Target, a winged helix-turn-helix domain-containing protein from unclassified Alteromonas: MNKRTLPRQEQSTPHSIASSTLRDRQKIVEQLRKTKTNTIYFREKLGLISPAPRIKELRERGFVIATTPINARSQDGRLHRNVAEYCLISEPTTSSGECSKG

Starting nanobody, numbered sequentially: QVQLVESGGGSVQAGGSLRLSCVASGDTSNVWIVGWFRQAPGKEREGVAALNLVISRTYYADSVKGRFTVSLDNAKNTVYLQMNSLKPEDTALYYCAAREDGRRLTLRLSDYDYWGQGTQVTVSA

Here is the predicted structure of the unmutated complex.
Amino acid sequence: MNKRTLPRQEQSTPHSIASSTLRDRQKIVEQLRKTKTNTIYFREKLGLISPAPRIKELRERGFVIATTPINARSQDGRLHRNVAEYCLISEPTTSSGECSKG
Amino acid sequence: QVQLVESGGGSVQAGGSLRLSCVASGDTSNVWIVGWFRQAPGKEREGVAALNLVISRTYYADSVKGRFTVSLDNAKNTVYLQMNSLKPEDTALYYCAAREDGRRLTLRLSDYDYWGQGTQVTVSA
């Protein structure tokens, strides 16, 4: 494999430092606001290869996210067991901008 | 280590508009909140606006609410402060600041970890 791989990656140069990490957190939050979502979906549909470290960072900052193991199919039809599915239960609030009506 | 550089300051007549930019460099992966602050001559530095970069939630000081808007351009890794309907009392040195803890939006100076050098905004009557 690694002998005949894509020999060069002209598109691997980043335009800014750490912007991909911020974008990954944003994508996770946007997606989980809509519906609970598993790691295969994050990987295949949203381009998030490893959502778990981002989920950990979100939890550290006050997000309440549940994890449930599920069976899920990848795009190629293969069934995967014990796939993490995430559910956003609550987001952090602000001390001065609290949305306390809810 | 995060470095912040503000730009877009200048002189404008009352009622006019300016847009300030804040560009972050260095290890910005842990920056969750960006705030704008200002310091008028002879006054203490005060909070103007704050933005949670991950959830896009904003908070504004009462004195600028409805006139100023803070936003993020992800492609340019730039935070903007759009200032409309400017008044002479908005004259100040404007600072961008960054915070690594994203639990709460805040306009308290002591909660911010990194600071820019400031950009001058002058509003004439």

All structures and binding outcomes here were predicted by a model, and none was measured in an assay.

## Trial 1: G26F/V54Y

Against the starting design, G26F/V54Y likely lost on binding by a wide margin. Binder Val54 in CDR2 had rested against target Arg25, while Gly26 in CDR1 had no stable contact. The variant could not be placed reliably. Tyrosine may have been too bulky, though either swap could have been responsible.

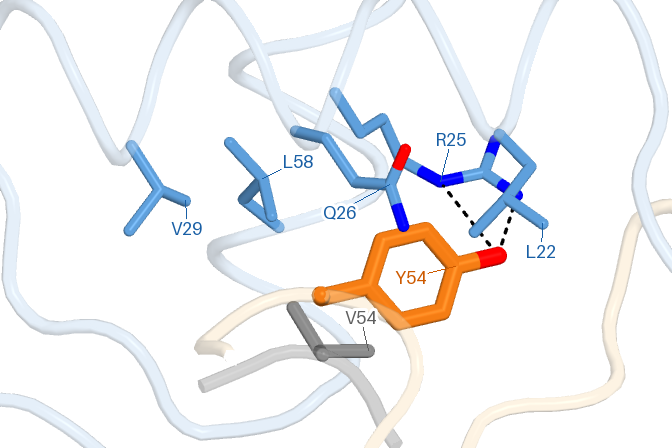
V54Y near target Arg25, Gln26 and Leu58, with the old side chain gray, the new one orange and target residues blue. Only one of the repeated predictions is pictured each time, with dashes for its possible hydrogen bonds; the text follows the consensus of the predictions, so the two can differ.

## Trial 2: G26Y/W32Y

Basically, G26Y/W32Y pushed predicted binding sharply downward. Binder Trp32 in CDR1 had nestled among the target's helical residues Arg25, Glu57, Leu58 and Arg61. No convincing complex emerged afterward. Tyrosine's smaller ring perhaps covered that patch poorly, although replacing flexible Gly26 could also have hurt.

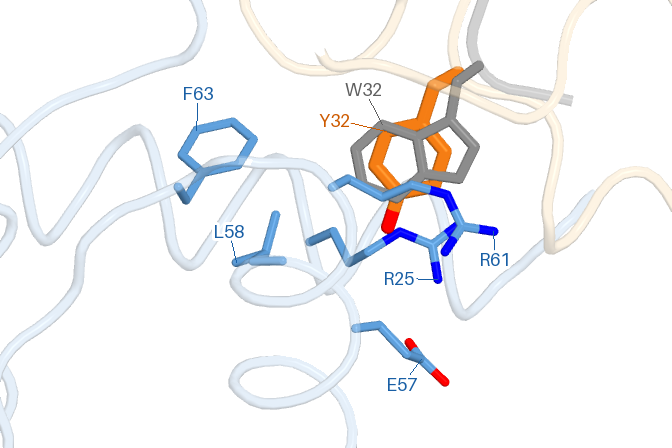
W32Y among target Arg25, Glu57, Leu58 and Arg61.

## Trial 3: I55K/R104H

According to the prediction, the I55K/R104H variant bound far worse than the running best. Binder Ile55 had touched target Phe63 and hydrogen-bonded through its backbone to Arg33, while binder Arg104 lay against target Ser95. Lysine near Arg33 might have been repelled, but there was no dependable pose to check.

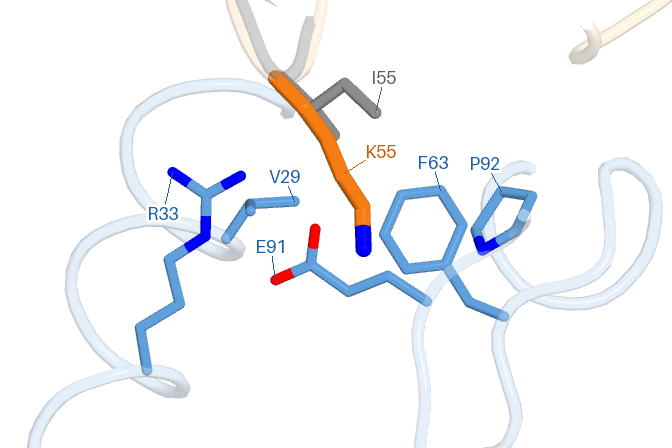
I55K laid onto the earlier pose, near target Arg33, Phe63 and Glu91.

## Trial 4: N30Q/G102Y

Modelled binding with N30Q/G102Y worsened greatly. Binder Asn30 had only grazed target Arg25 and Arg61, and binder Gly102 had grazed Arg61 and Pro92. Both swaps added bulk, but such faint contacts did not explain why the variant's placement became uncertain.

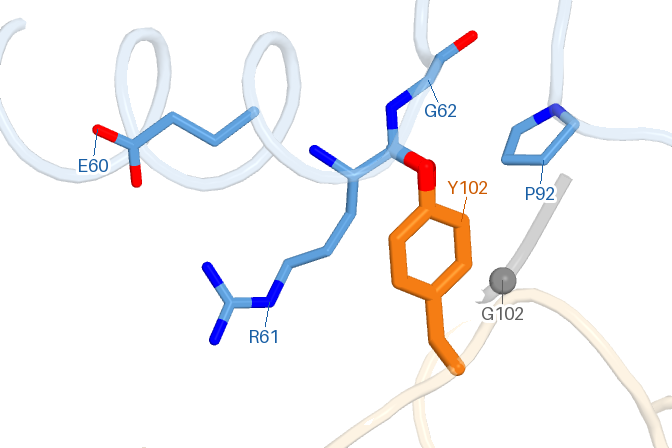
G102Y near target Glu60, Arg61 and Pro92.

## Trial 5: I55N/L105M

When I55N/L105M was applied, predicted binding went up. Binder Asn55 kept isoleucine's contacts with target Arg33 and Phe63 and added a hydrogen bond to Glu91, which an amide can donate and a hydrocarbon cannot. In CDR3, Leu105 had leaned on target Thr94, whereas methionine only brushed Thr93. The new bond was the likelier benefit, though it was not isolated. Both swaps were carried forward.

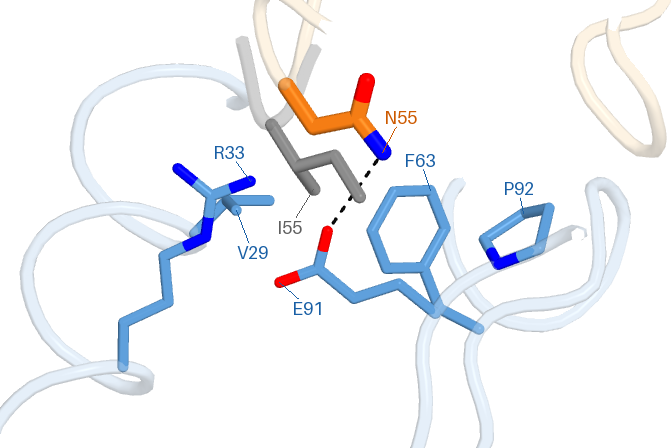
I55N beside target Arg33, Phe63 and Glu91.

## Trial 6: S29D/N52L

S29D/N52L seemed to help binding in the model. Binder Asp29 retained serine's backbone bond to target Arg25, added hydrogen bonds to Ser19 and Thr21, and settled against Thr21. A carboxylate is a good acceptor for such hydroxyls. Binder Leu52 skimmed target Pro92, where asparagine had made no lasting contact.

Binder Thr28, Leu53 and Val54 also gained packing on target Ser16, Ile17 and Phe63 respectively, while binder Asn55 let go of Arg33 and Phe63. Both swaps joined the running best.

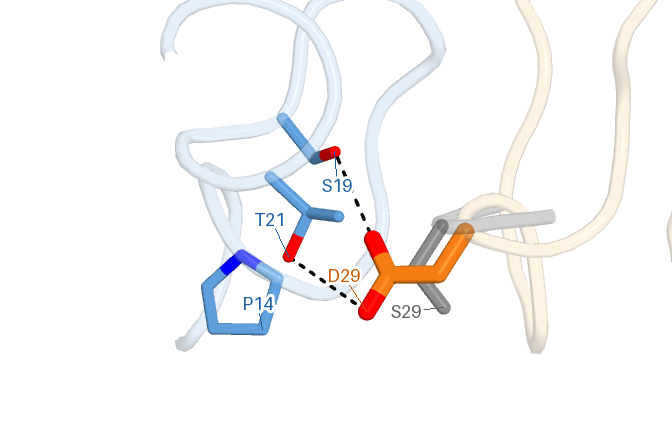
S29D beside target Pro14, Ser19 and Thr21.

## Trial 7: W32E/R57Q

Against the running best, W32E/R57Q likely lost heavily on predicted binding. Binder Glu32 formed a salt bridge with target Arg61 but gave up tryptophan's packing on Arg25, Glu57 and Leu58, apparently a poor trade. Binder Arg57 had lain along target Thr93 and Thr94, hydrogen-bonding to the latter, while glutamine hardly reached them. Binder Asp29 also lost its bonds to target Thr21 and Arg25.

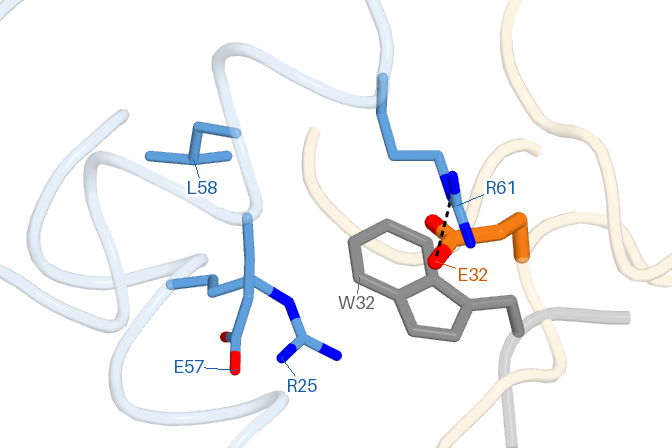
W32E among target Arg25, Glu57, Leu58 and Arg61.

## Trial 8: G26D/L53E

G26D/L53E pushed computed binding downward. Binder Glu53 kept leucine's contact with target Leu22 and backbone bond to Gln26, but lost Ile17. A charge probably suited those hydrophobic neighbours poorly. Binder Asp26 found no stable partner, and nearby Ala24 and Thr28 came away from target Ile17 and Ser16.

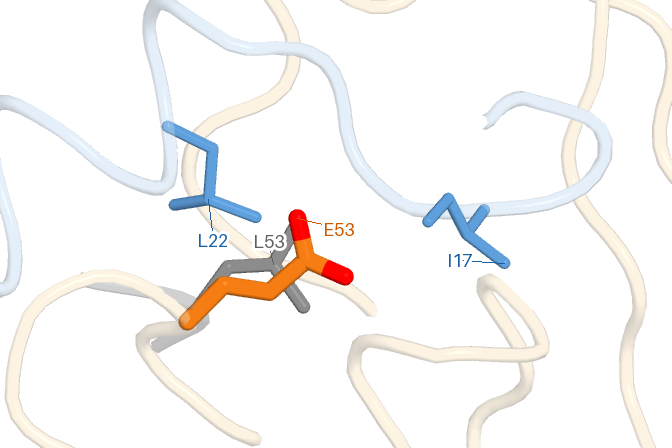
L53E beside target Ile17 and Leu22.

## Trial 9: V54L/R57H

The V54L/R57H variant was predicted to bind far worse than the running best, and had no trustworthy pose. Binder Val54 had fitted against target Arg25 and Phe63, where even leucine may have been too large. Histidine may also have lacked binder Arg57's reach to target Thr93 and Thr94.

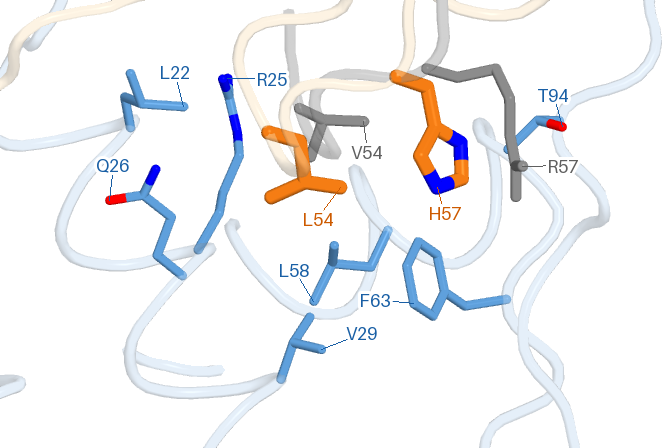
V54L/R57H near target Arg25, Phe63 and Thr94.

## Trial 10: R57L/R99D

Predicted binding with R57L/R99D improved. Binder Leu57 stayed against target Thr93 but gave up arginine's packing and hydrogen bond at Thr94. Binder position 99 made no steady contact before or after.

Elsewhere, binder Val54 gained target Leu58, binder Asn55 regained Phe63, and the backbone bond to target Arg61 passed from binder Glu100 to Asp101. Some packing on target Ile17 and Ala18 was lost. Shedding positive charge may have suited this arginine-rich site. Both swaps were kept.

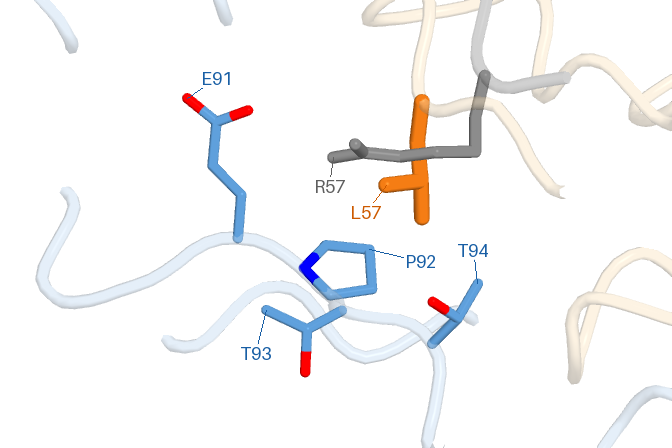
R57L beside target Pro92, Thr93 and Thr94.

## Trial 11: D27Y/W32E

With D27Y/W32E applied, expected binding went far down. Binder Tyr27 gained a contact with target Thr13, and binder Glu32 formed salt bridges with Arg25 and Arg61. However, most of tryptophan's packing vanished, the pose shifted, and backbone bonds to both arginines broke. Charge pairing again seemed no substitute for a broad ring.

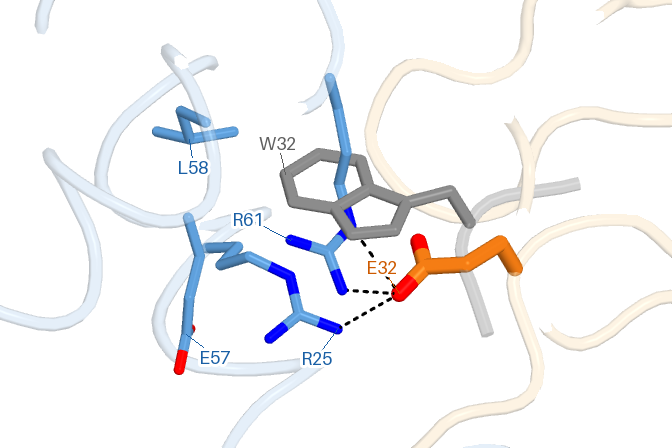
W32E near target Arg25 and Arg61.

## Trial 12: E100V/G102K

E100V/G102K seemed to hurt modelled binding. Both CDR3 positions only brushed target Arg61 before and after, but the binder moved and its Asp101 lost the backbone bond to Arg61. The added positive charge may have been unwelcome there, even though binder Arg103 no longer sat close to that arginine.

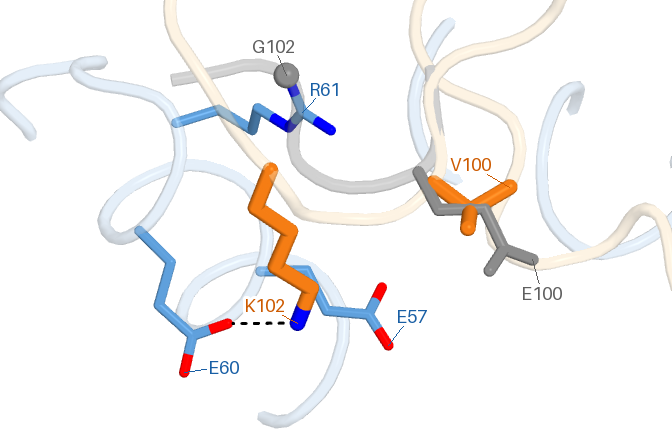
E100V/G102K near target Glu60 and Arg61, with the old binder laid onto the new pose.

## Trial 13: W32N/L57G

Against the running best, W32N/L57G lost badly on predicted binding. Of tryptophan's partners, binder Asn32 retained only target Arg61, and binder Gly57 had no side chain to meet target Thr93. Binder Asp101 lost its Arg61 bond too. New contacts from binder Leu52 and Asn74 apparently could not make up for the missing packing.

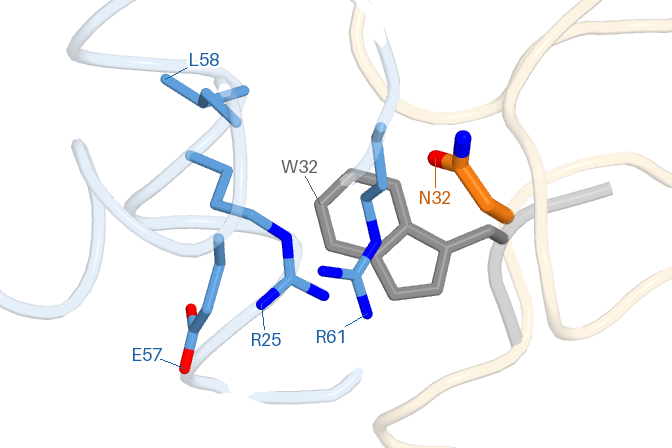
W32N among target Arg25, Glu57, Leu58 and Arg61.

## Trial 14: G26W/R103N

Basically, G26W/R103N drove computed binding steeply downward. Binder Asn103 removed a like charge beside target Arg61, normally a relief. But binder Trp26 lost glycine's light touch on target Thr13 and His15, the pose moved, and the backbone bond to Arg61 returned to binder Glu100. Tryptophan may have disturbed CDR1, but the contacts did not settle the cause.

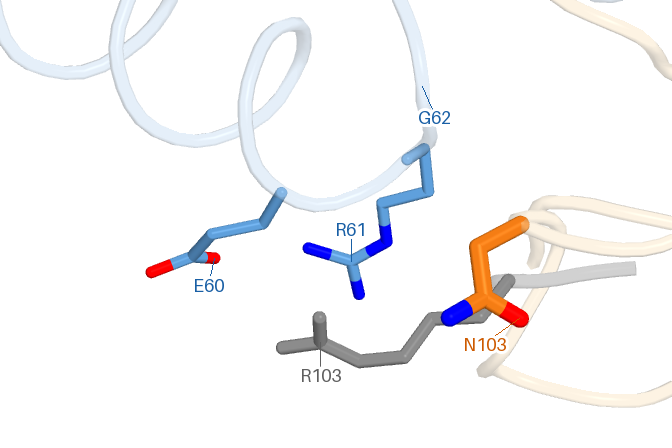
R103N beside target Glu60, Arg61 and Gly62.

## Trial 15: L53I/R103I

According to the prediction, the L53I/R103I variant bound worse than the running best. Binder Ile53 preserved leucine's contacts with target Leu22 and Gln26. Binder Ile103 removed the like charge near target Arg61, and neighbouring Gly102 gained a backbone bond to it. These contacts left the loss unexplained.

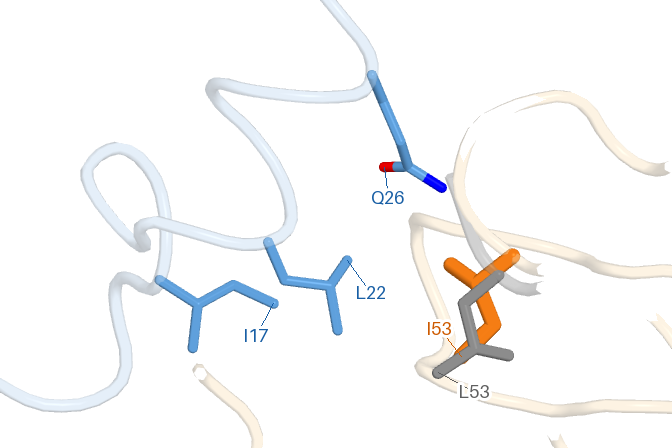
L53I beside target Ile17, Leu22 and Gln26.

## Trial 16: V54F/L107H

Modelled binding with V54F/L107H worsened drastically, leaving no reliable complex. Binder Val54 had been surrounded by target Arg25, Gln26, Leu58 and Phe63, whereas binder Leu107 scarcely met target Cys99. Crowding at position 54 was the more plausible cause, consistent with the tyrosine and leucine variants.

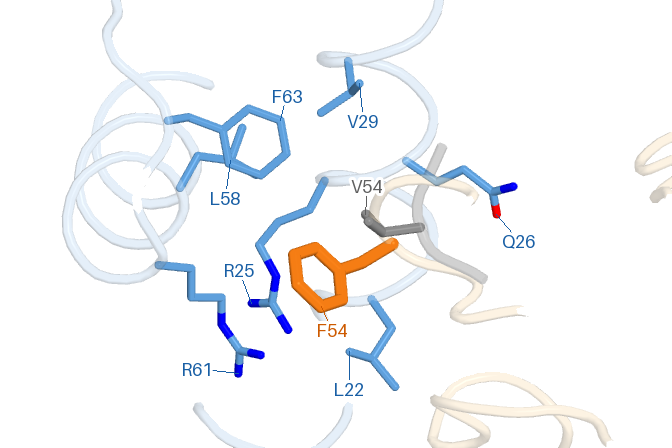
V54F among target Arg25, Gln26, Leu58 and Phe63.

## Trial 17: G26Q/L53F

Once G26Q/L53F was applied, predicted binding fell a long way. Binder Phe53 added target Ile17 to leucine's contacts, while binder Gln26 stayed peripheral. Binder Ser25 and Asp27 gained hydrogen bonds to target His15 and Ser16, and binder Asp29 lost its packing on Thr21. With contacts mostly gained, the drop had no clear explanation.

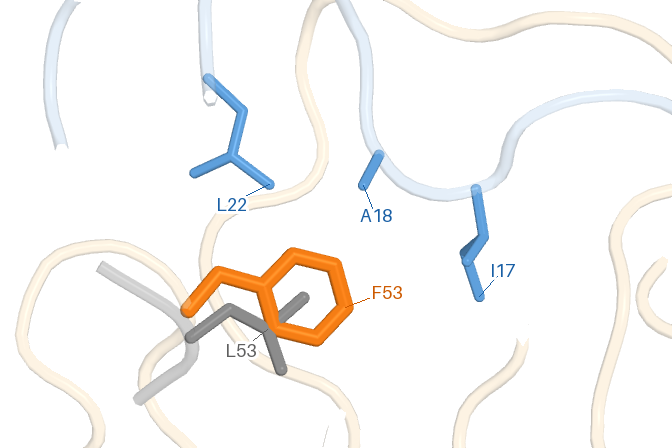
L53F beside target Ile17, Ala18 and Leu22.

## Trial 18: D29H/L57I

D29H/L57I appeared to hurt computed binding. Binder His29 kept the backbone bond to target Arg25 but lost aspartate's bond to Ser19 and packing on Thr21, suggesting that the small carboxylate fitted better. Binder Ile57 met target Thr93 as leucine had, while binder Val54 lost target Leu58.

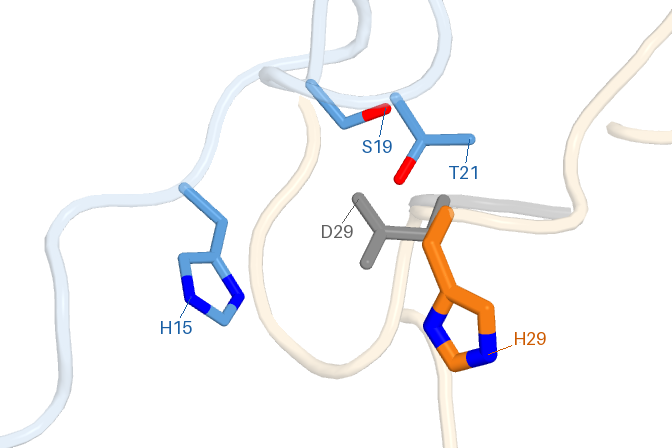
D29H near target His15, Ser19 and Thr21.

## Trial 19: G26R/N55F

Against the running best, G26R/N55F likely lost by a large margin on predicted binding, and its placement was uncertain. Binder Asn55 had touched target Phe63 and bonded to Glu91, a bond that a phenyl ring cannot make. Replacing the binder's lightly contacting Gly26 with arginine might also have strained CDR1.

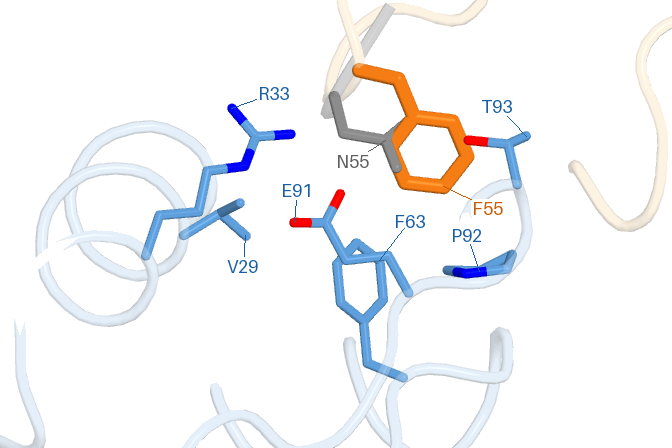
N55F near target Arg33, Phe63 and Glu91.

## What the predictions favored

The overall best came from trial 10. It carried S29D/N52L/I55N/R57L/R99D/L105M and was predicted to bind far better than the start, with a confidently modelled interface.

Final nanobody: QVQLVESGGGSVQAGGSLRLSCVASGDTDNVWIVGWFRQAPGKEREGVAALLLVNSLTYYADSVKGRFTVSLDNAKNTVYLQMNSLKPEDTALYYCAADEDGRRMTLRLSDYDYWGQGTQVTVSA

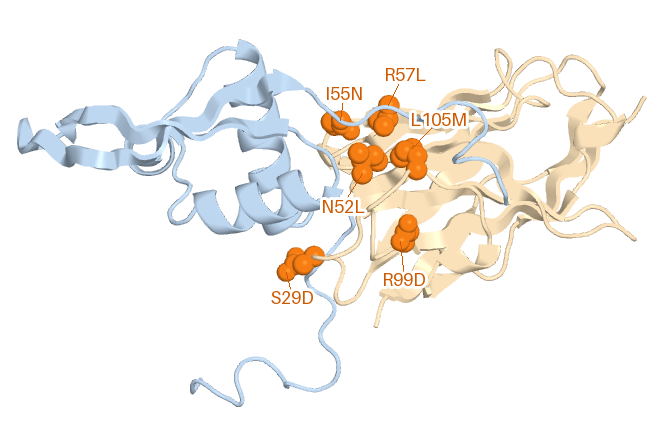
The final complex, with the target pale blue, the binder pale orange and side chains that differ from the start as orange spheres.

Since every swap came paired, preferences at single positions remained inferences. The predictions favored a broad tryptophan at binder position 32 across target Arg25, Glu57, Leu58 and Arg61, with a compact valine at 54 against Arg25, Gln26, Leu58 and Phe63. Around that core, they favored leucines at binder 53 and 57 against target Leu22 and Thr93, and short hydrogen-bonding side chains: binder Asp29 for target Ser19, and binder Asn55 for target Glu91. Less positive charge sometimes accompanied a gain, but neither variant replacing binder Arg103 improved.

On the binder, the predictions argued against shrinking Trp32 even to gain salt bridges, enlarging Val54, replacing Leu53, or giving Gly26 a side chain.